The target is a CBS domain-containing protein: MRISDVVKRKGDTVITVRSDASVTDLLDLLAEHRIGAVVVSDDGQSVDGIVSERDIVRHLQKLGADVLGKPVSSIMTSEVATCAPEDELGALEHTMTELRIRHVPVVVDGQLKAIVSIGDVVKHRITDLQAERDQLSAYIQQ

The starting antibody Fv, with heavy (HC) and light (LC) chains each numbered sequentially, is: VH: QITLKESGPTLVKPTQTLTLTCTFSGFSDSDSGIVISWIRQPPGKALEWLALINKYGFYLNNPSLKSRLTVTKDTSKNQVVLTMTNMDPVDTATYYCARLNSSLTDDYWGQGTLVTVSS VL: DIQMTQSPSSLSTSVGDRVTITCRASQGVDDDLAWYQQKPGKAPKLLIYEASNLESGVASRFSGSGSGTDFTFTISSLQPEDVATYFCQQSDEYPWTFGQGTKLEIK

Folding the sequences together gives this model.
Amino acid sequence: MRISDVVKRKGDTVITVRSDASVTDLLDLLAEHRIGAVVVSDDGQSVDGIVSERDIVRHLQKLGADVLGKPVSSIMTSEVATCAPEDELGALEHTMTELRIRHVPVVVDGQLKAIVSIGDVVKHRITDLQAERDQLSAYIQQ
Amino acid sequence: QITLKESGPTLVKPTQTLTLTCTFSGFSDSDSGIVISWIRQPPGKALEWLALINKYGFYLNNPSLKSRLTVTKDTSKNQVVLTMTNMDPVDTATYYCARLNSSLTDDYWGQGTLVTVSS
Amino acid sequence: DIQMTQSPSSLSTSVGDRVTITCRASQGVDDDLAWYQQKPGKAPKLLIYEASNLESGVASRFSGSGSGTDFTFTISSLQPEDVATYFCQQSDEYPWTFGQGTKLEIK
Repeated sequence: MRISDVVKRKGDTVITVRSDASVTDLLDLLAEHRIGAVVVSDDGQSVDGIVSERDIVRHLQKLGADVLGKPVSSIMTSEVATCAPEDELGALEHTMTELRIRHVPVVVDGQLKAIVSIGDVVKHRITDLQAERDQLSAYIQQ
Repeated sequence: QITLKESGPTLVKPTQTLTLTCTFSGFSDSDSGIVISWIRQPPGKALEWLALINKYGFYLNNPSLKSRLTVTKDTSKNQVVLTMTNMDPVDTATYYCARLNSSLTDDYWGQGTLVTVSS
Repeated sequence: DIQMTQSPSSLSTSVGDRVTITCRASQGVDDDLAWYQQKPGKAPKLLIYEASNLESGVASRFSGSGSGTDFTFTISSLQPEDVATYFCQQSDEYPWTFGQGTKLEIK
């Protein structure tokens, strides 16, 4: 199973936030779409960073309410691993577990096409393994 | 036994591109935790993490140097290559490659190579 | 980026003394903190991982404690071979960052 199979099931809409948006704007965006993280992109195509609920919580602990008025760029993770649609799902799962990465943007020619979470990857890995088991069971019963 | 060794030029002129190779051995073929890090240390200063790459070719670069860094690997040769463009005297440092373990710490280091950037 | 602040920057003490070095993170890093020893002209050596776990082959006089933002590294009884610079490093959030180091000397 490839990353393109996961992206296909999620649809082609990618939610992004600008680096100069406020943390309050980010909270509203996360709640509106019921998501735990978004890609930071100033043009909707580049991957400038990732920002998550975890980033907000960590900075609230340090700065209190003052964090709400700060730009997203001040709390985002700017080092971002990316993947391609043709990458193998198992390799991405291994990488995300190994490097403790929860979200990975999908890019083509440097342009953002989707974002996948570790939950997305694990869910489809379970489905893929179940399909393989079912094929083996059907073959044995022939 | 695990070993790593950095190789490449020790003197680079400003604006030139630095290419360093990390050659490693002693890793099992079944070792799924083969992650190579690049770290540098300017003389008398703190260590700075530069990049990492895993066996599948997924990589991360320090954002402060992202436009200047490329990390690639050659699985057939147990080699990882760091390329850093537009070198400047402030990039003078000892460059290390290291193995990253499952705790995300570097448990085996090469001896390092001092790279001097000077006219 | 998470800043790691070590204290003190240098320390001079006697063989047999207890040594304590602190490391403070600018935000919580759970227990994703390591301590390294670096002797002059040598690569760093991992001593402590995950804040408190002793790396295999490291002497038991070295220990670490703490979680979140405040961490402590201890040498229970300083030995002559412990003269080195000591660094903390967080590995909770990329980019990984190191403390500036603590230079340890013997009087």

All structures and binding effects described here are computed predictions, not laboratory measurements.

Provided HC Tyr56Ala, Ser103Gln and Leu104His are present, the binder's predicted hold loosens greatly. In the starting design, our first incumbent, HC Tyr56 rests against target Ala91 and His94, HC Leu104 meets target Leu99 and Arg100, and HC Ser103 grazes that arginine. The variant has no reliable pose, perhaps because it gives up two nonpolar surfaces.

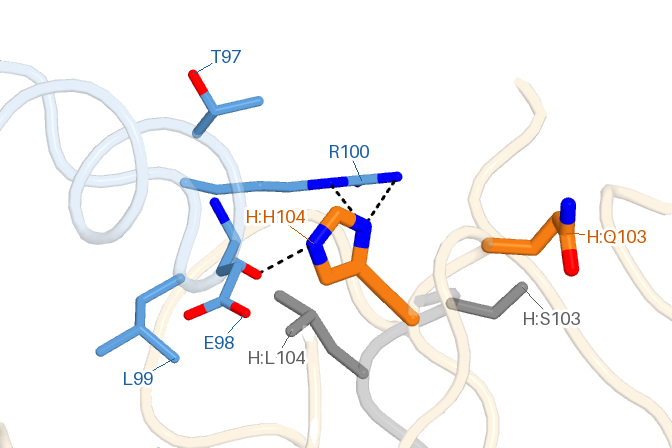
HC Leu104His and Ser103Gln beside target residues 97 to 100, with old side chains gray, new ones orange and the target blue. Each close-up shows one of several predicted models, with close polar atoms joined by dashes; the text counts only contacts that most of the models share.

With HC Ser32Arg and LC Asp30Ser, the binder is expected to bind far less tightly. HC Ser32 makes a backbone hydrogen bond to target His94, and LC Asp30 forms salt bridges with target Arg54 and Arg58. The new contacts are uncertain, but serine cannot replace that charge and arginine may be too bulky.

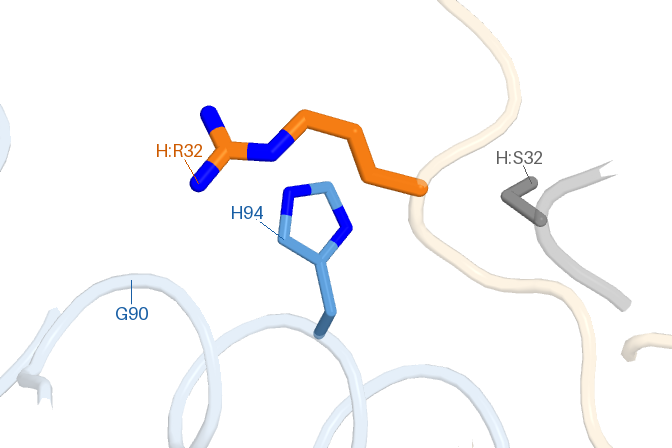
HC Ser32Arg with target Gly90 and His94.

The variant with HC Leu52Phe, HC Phe58Leu and LC Gly28Tyr should, by prediction, bind much less tightly than the incumbent. HC Leu52 contacts target Leu99, HC Phe58 lies against target Cys83, Ala91, Leu92 and Thr95, and LC Gly28 makes a backbone hydrogen bond to target Arg58. No dependable pose emerges, so a poorer fit is only a guess.

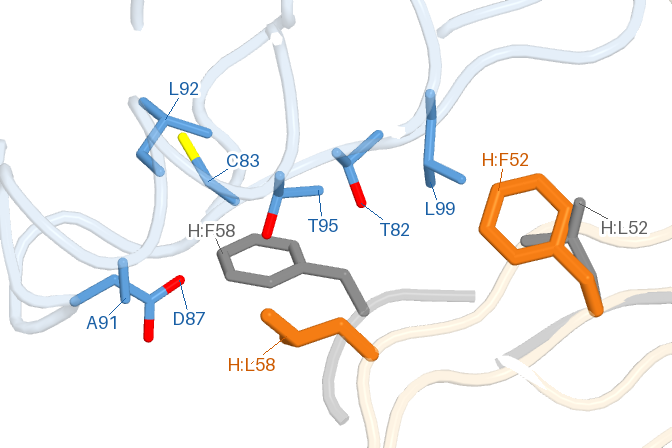
HC Phe58Leu and Leu52Phe, overlaid on the earlier pose, with target Cys83, Leu92 and Leu99.

In the model, HC Phe58Tyr with LC Asp92Gly appears to boost binding, making this the incumbent. The ring keeps target Cys83, Leu92 and Thr95, loses Ala91, and gains a hydrogen bond to Asp87, presumably through its new hydroxyl. LC Gly92 surrenders salt bridges to target Arg54 and Arg58. Elsewhere, LC Gln27 gains target Lys62 and LC Glu93 escapes the like charge of target Asp55, while HC Leu104 loses target Leu99 and LC Asp30 its bridge to Arg54. The new hydrogen bond may offset these losses, but neither mutation is tested alone.

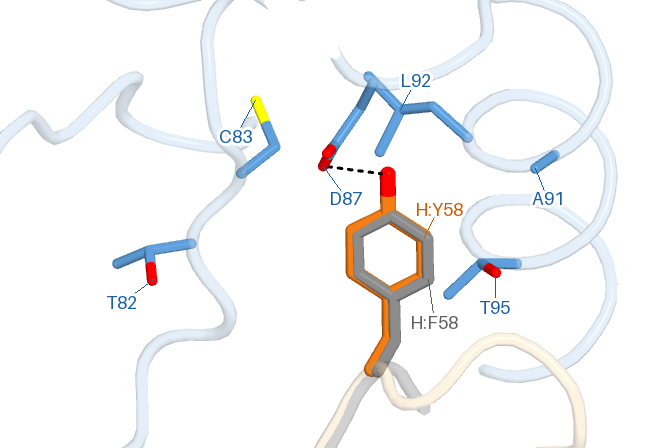
HC Phe58Tyr with target Cys83, Asp87, Leu92 and Thr95.

Predicted binding under HC Leu60Glu and LC Glu93Gln is severely impaired. HC Leu60 sits on target Val80 and Ala81, while LC Glu93 only brushes target Arg58. The variant cannot be placed reliably, but a carboxylate seems ill suited to a nonpolar patch beside target Glu79.

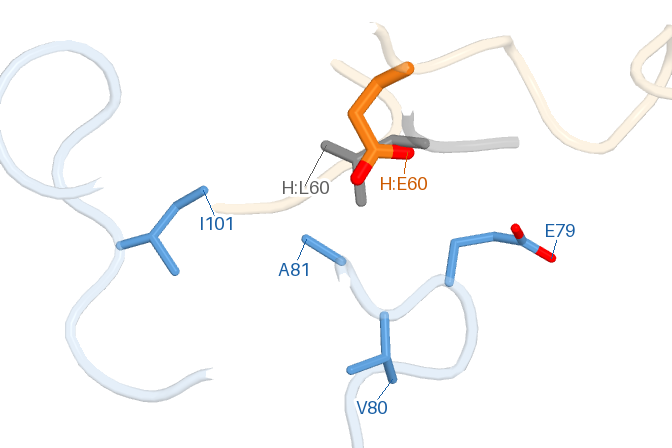
HC Leu60Glu with target Glu79, Val80 and Ala81.

Once HC Ser32Ile, LC Gly92Ser and LC Tyr94Asn are present, the modelled hold loosens sharply. In the incumbent, HC Ser32 bonds to target His94, LC Gly92 grazes target Arg58, and LC Tyr94 leans on target Glu79 while hydrogen bonding to the Leu99 backbone. Asparagine probably cannot span both, though no trustworthy pose confirms this.

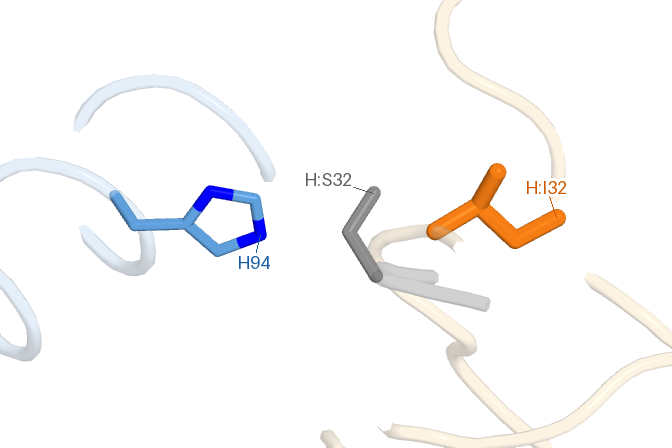
HC Ser32Ile with target His94.

With HC Ile34Asn, Val35Asn and Asn54Arg, binding is expected to be far weaker. HC Ile34 skims target Glu98, HC Val35 presses against target Glu98 and Leu99, and HC Asn54 hydrogen bonds to target Thr95 and Glu98. The new arrangement is unresolved. Arginine could complement the glutamate, but its length, or the lost nonpolar packing, may outweigh that.

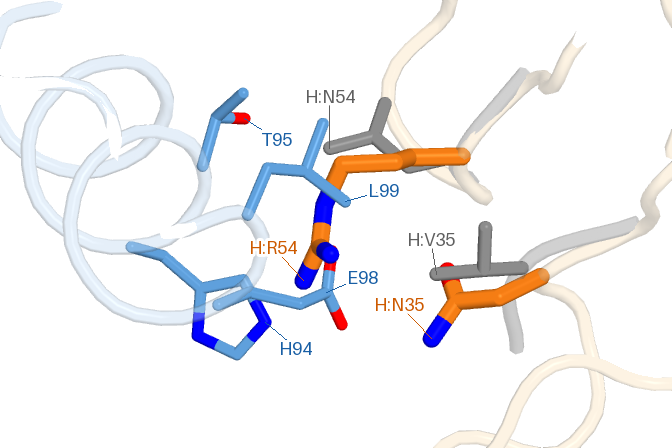
HC Asn54Arg and Val35Asn, overlaid on the earlier pose, with target Thr95, Glu98 and Leu99.

The HC Tyr59Leu and LC Pro95Tyr variant is predicted to bind much less tightly than the incumbent. HC Tyr59 hardly reaches target Ala81, whereas LC Pro95 rests on target Glu79. Proline restricts the backbone, so replacing it may reshape CDR-L3, although there is no firm pose to inspect.

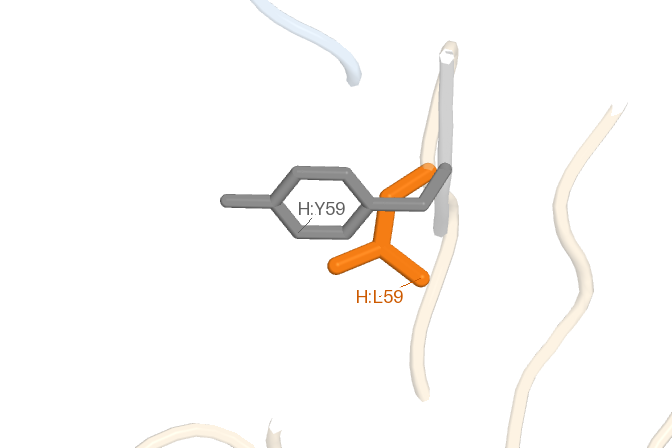
HC Tyr59Leu overlaid on the earlier pose.

By computation, HC Ser103Asp with LC Glu93Tyr appears to compromise binding badly. The original residues only brush target Arg100 and Arg58, respectively, and the variant's placement is uncertain. The contacts do not explain this result.

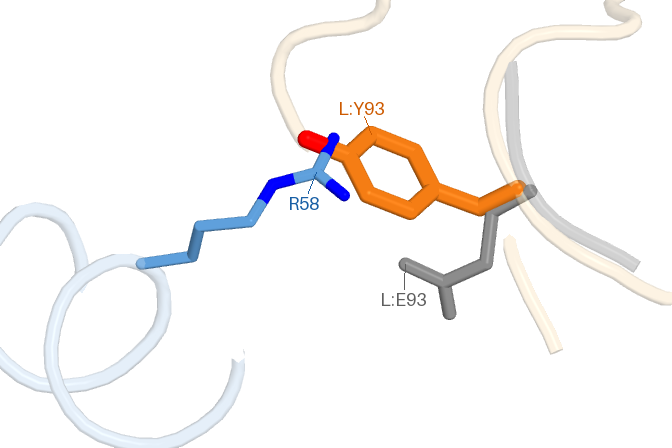
LC Glu93Tyr, overlaid on the earlier pose, with target Arg58.

Modelled binding under HC Tyr58Phe and LC Glu93Leu is greatly impaired, with no reliable pose. Phenylalanine lacks the hydroxyl for target Asp87, and leucine removes a charge near target Arg58. The starting design does dock with phenylalanine, so the hydroxyl may be only part of the story.

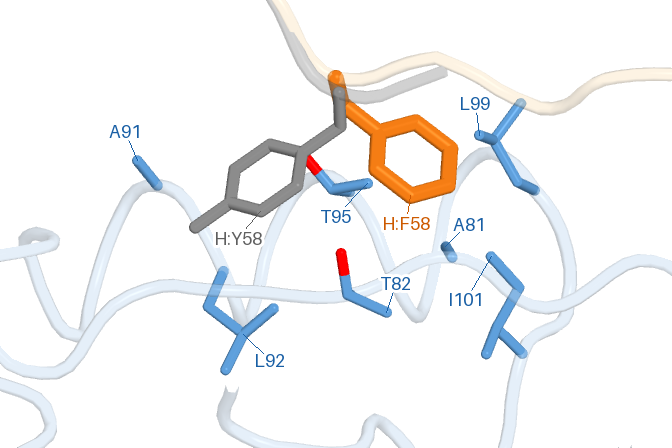
HC Tyr58Phe, overlaid on the earlier pose, with target Ala91, Leu92 and Thr95.

Provided HC Tyr56Arg and Tyr59Met are present, the predicted hold loosens greatly. The first ring covers target Ala91 and His94, and the second grazes target Ala81. The new contacts are unclear, but flexible side chains may substitute poorly for flat rings.

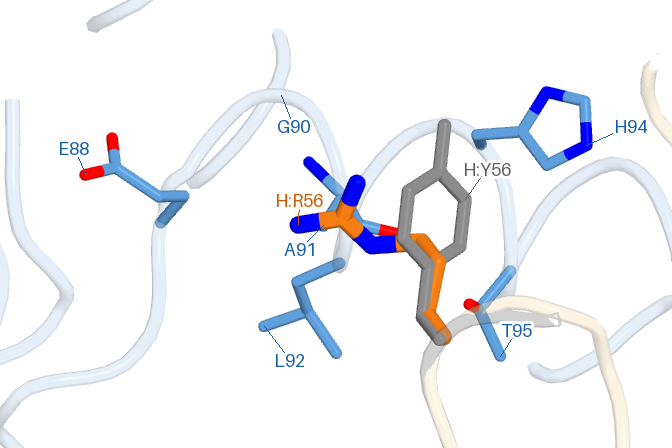
HC Tyr56Arg, overlaid on the earlier pose, with target Ala91 and His94.

With LC Glu93Asp and Tyr94Trp, the binder is expected to bind far less tightly. Both mutations look conservative, yet no convincing pose results. The acid near target Arg58 shortens, and tryptophan may be unable to reproduce tyrosine's hydrogen bond to the target Leu99 backbone.

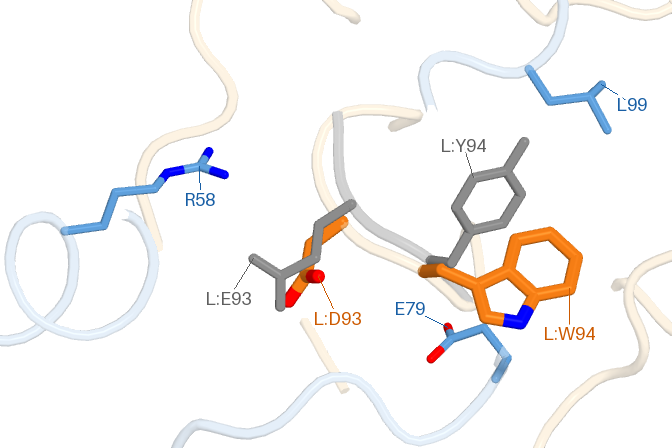
LC Glu93Asp and Tyr94Trp, overlaid on the earlier pose, with target Arg58, Glu79 and Leu99.

The variant with HC Tyr56Val, HC Ser103Arg and LC Tyr94Gly should, as modelled, bind much more weakly than the incumbent. It removes the rings contacting target Ala91, His94, Glu79 and Leu99, and adds positive charge near target Arg100. Any of these could explain its lack of a settled pose.

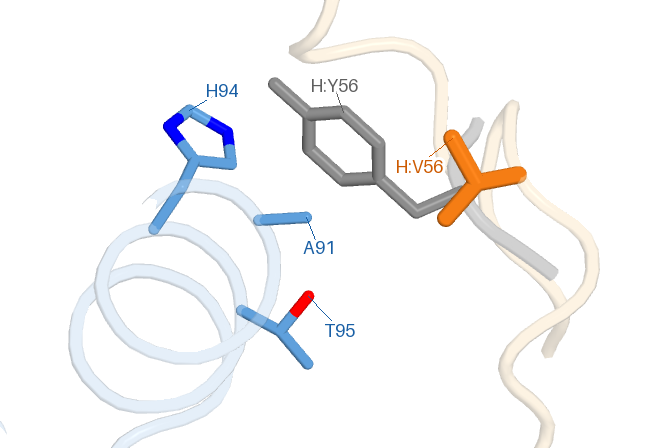
HC Tyr56Val, overlaid on the earlier pose, with target Ala91, His94 and Thr95.

In the model, HC Ser32Thr with Ser103His appears to boost binding, and both join the incumbent. Their own contacts do not explain why: threonine keeps the backbone bond to target His94, and histidine merely grazes target Arg100, as serine does. Farther away, HC Leu60 and the HC Asn61 backbone engage target Glu79, LC Gln27 loses target Lys62, and LC Glu93 again nears target Asp55, suggesting a small shift in docking.

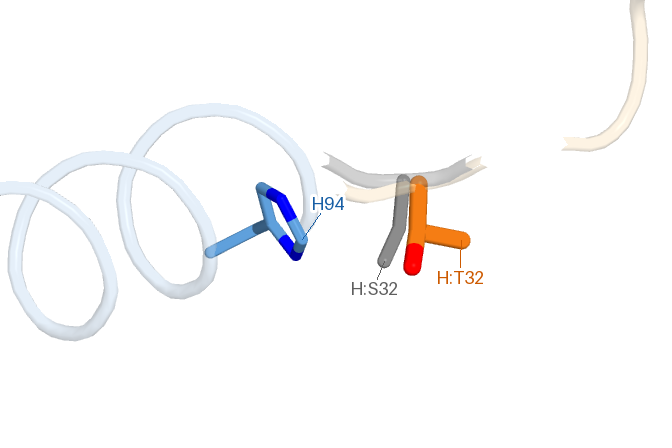
HC Ser32Thr with target His94.

Predicted binding under HC Leu60His, HC His103Ser and LC Asp30Glu is severely impaired. HC His60 trades packing against target Glu79, Val80 and Ala81 for a hydrogen bond to the Glu79 backbone. LC Asp30 bridges to target Arg54 in this incumbent, but glutamate finds no stable partner. HC Ser103 still brushes target Arg100. HC Asn61 and Pro63 lose target Glu79 and Ser78, respectively, while LC Glu93 leaves target Asp55 and rests on Arg58. Lost packing and charge pairing may both contribute.

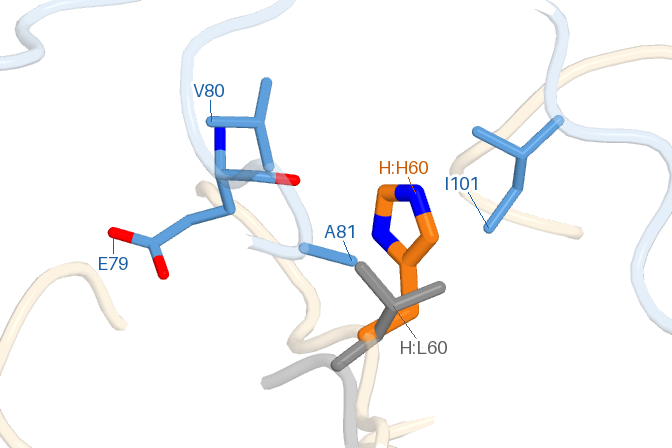
HC Leu60His with target Glu79, Val80 and Ala81.

Once HC Gly33Asp, HC Leu60Trp and LC Glu93Asp are present, the computed hold loosens sharply, leaving no dependable pose. HC Gly33 borders target Glu98, which might repel aspartate. Tryptophan may overfill leucine's place against target residues 79 to 81, and shortening LC Glu93 could break its present salt bridge to target Arg58.

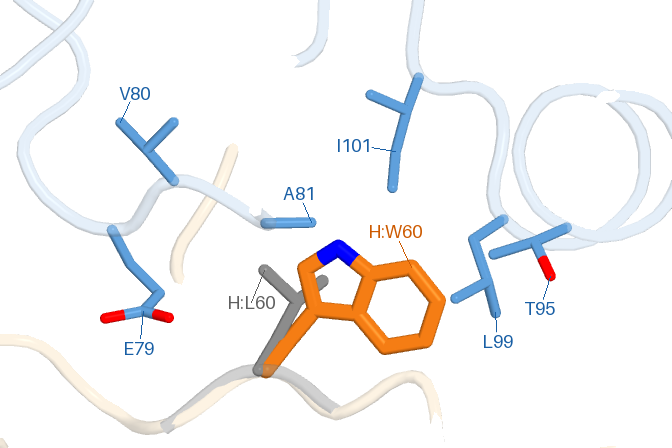
HC Leu60Trp, overlaid on the earlier pose, with target Glu79, Val80, Ala81 and Ile101.

With HC Lys55Gln, HC Leu60Ile and LC Gly92Asp, the binder is expected to bind more tightly, and all three are kept. HC Gln55 lightly touches target His94 and Glu98, whereas lysine has no steady partner. HC Ile60 exchanges target residues 79 to 81 for Ile101, and LC Asp92 restores the bridges to target Arg54 and Arg58. HC Asn61 loses target Glu79 and HC Pro63 loses target Ser78, so those contacts seem dispensable. Charge pairing and nonpolar fit plausibly help, but their shares cannot be separated.

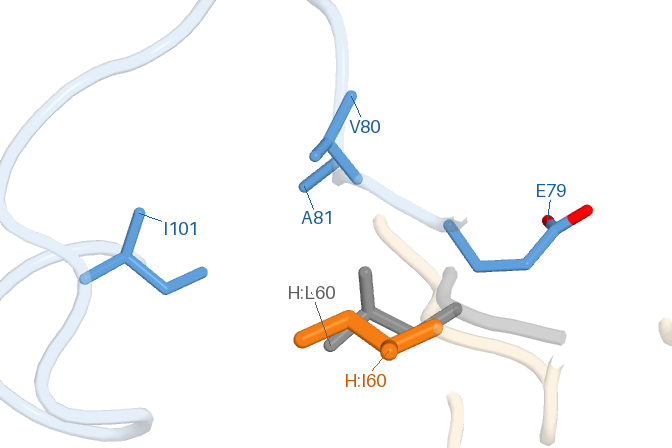
HC Leu60Ile with target Glu79, Val80, Ala81 and Ile101.

This last incumbent is the best design overall: VH: QITLKESGPTLVKPTQTLTLTCTFSGFSDSDTGIVISWIRQPPGKALEWLALINQYGYYINNPSLKSRLTVTKDTSKNQVVLTMTNMDPVDTATYYCARLNSHLTDDYWGQGTLVTVSS VL: DIQMTQSPSSLSTSVGDRVTITCRASQGVDDDLAWYQQKPGKAPKLLIYEASNLESGVASRFSGSGSGTDFTFTISSLQPEDVATYFCQQSDEYPWTFGQGTKLEIK

It carries HC Ser32Thr, Lys55Gln, Phe58Tyr, Leu60Ile and Ser103His, with the LC back at its starting sequence. Its interface is modelled with confidence, and its predicted binding is far better than at the start.

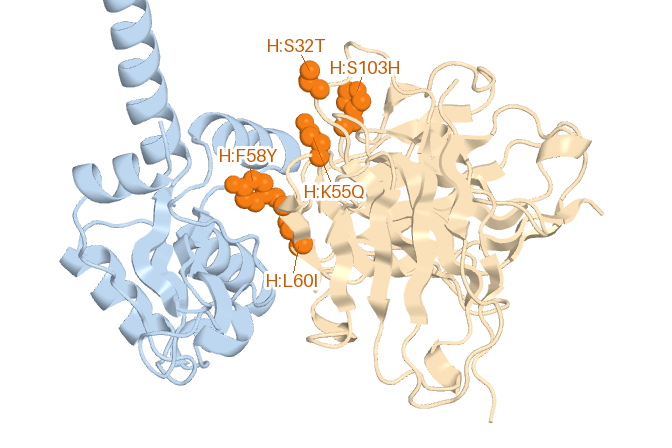
The final complex, target pale blue and binder pale orange, with mutated side chains as orange spheres.

Against this target, the predictions favor aromatic and compact nonpolar side chains along the helix spanning target Ala91 to Leu99. HC Tyr56 covers target Ala91 and His94, HC Tyr58 combines packing with a hydrogen bond to target Asp87, and HC Val35 and Leu52 meet target Leu99. HC Asn54 and LC Tyr94 add hydrogen bonds to that helix. HC position 60 suits leucine or isoleucine. The target's arginines favor acids: LC Asp32 for Arg100, which HC Ser102 and Leu104 also contact, LC Asp92 for Arg54 and Arg58, and LC Glu93 for Arg58. Glycine is nevertheless tolerated at LC position 92.

The predictions disfavor replacing HC Tyr56, LC Glu93 or LC Tyr94, and putting charged or aromatic residues at HC position 60. Because every variant combines mutations, these preferences remain inferences about individual positions.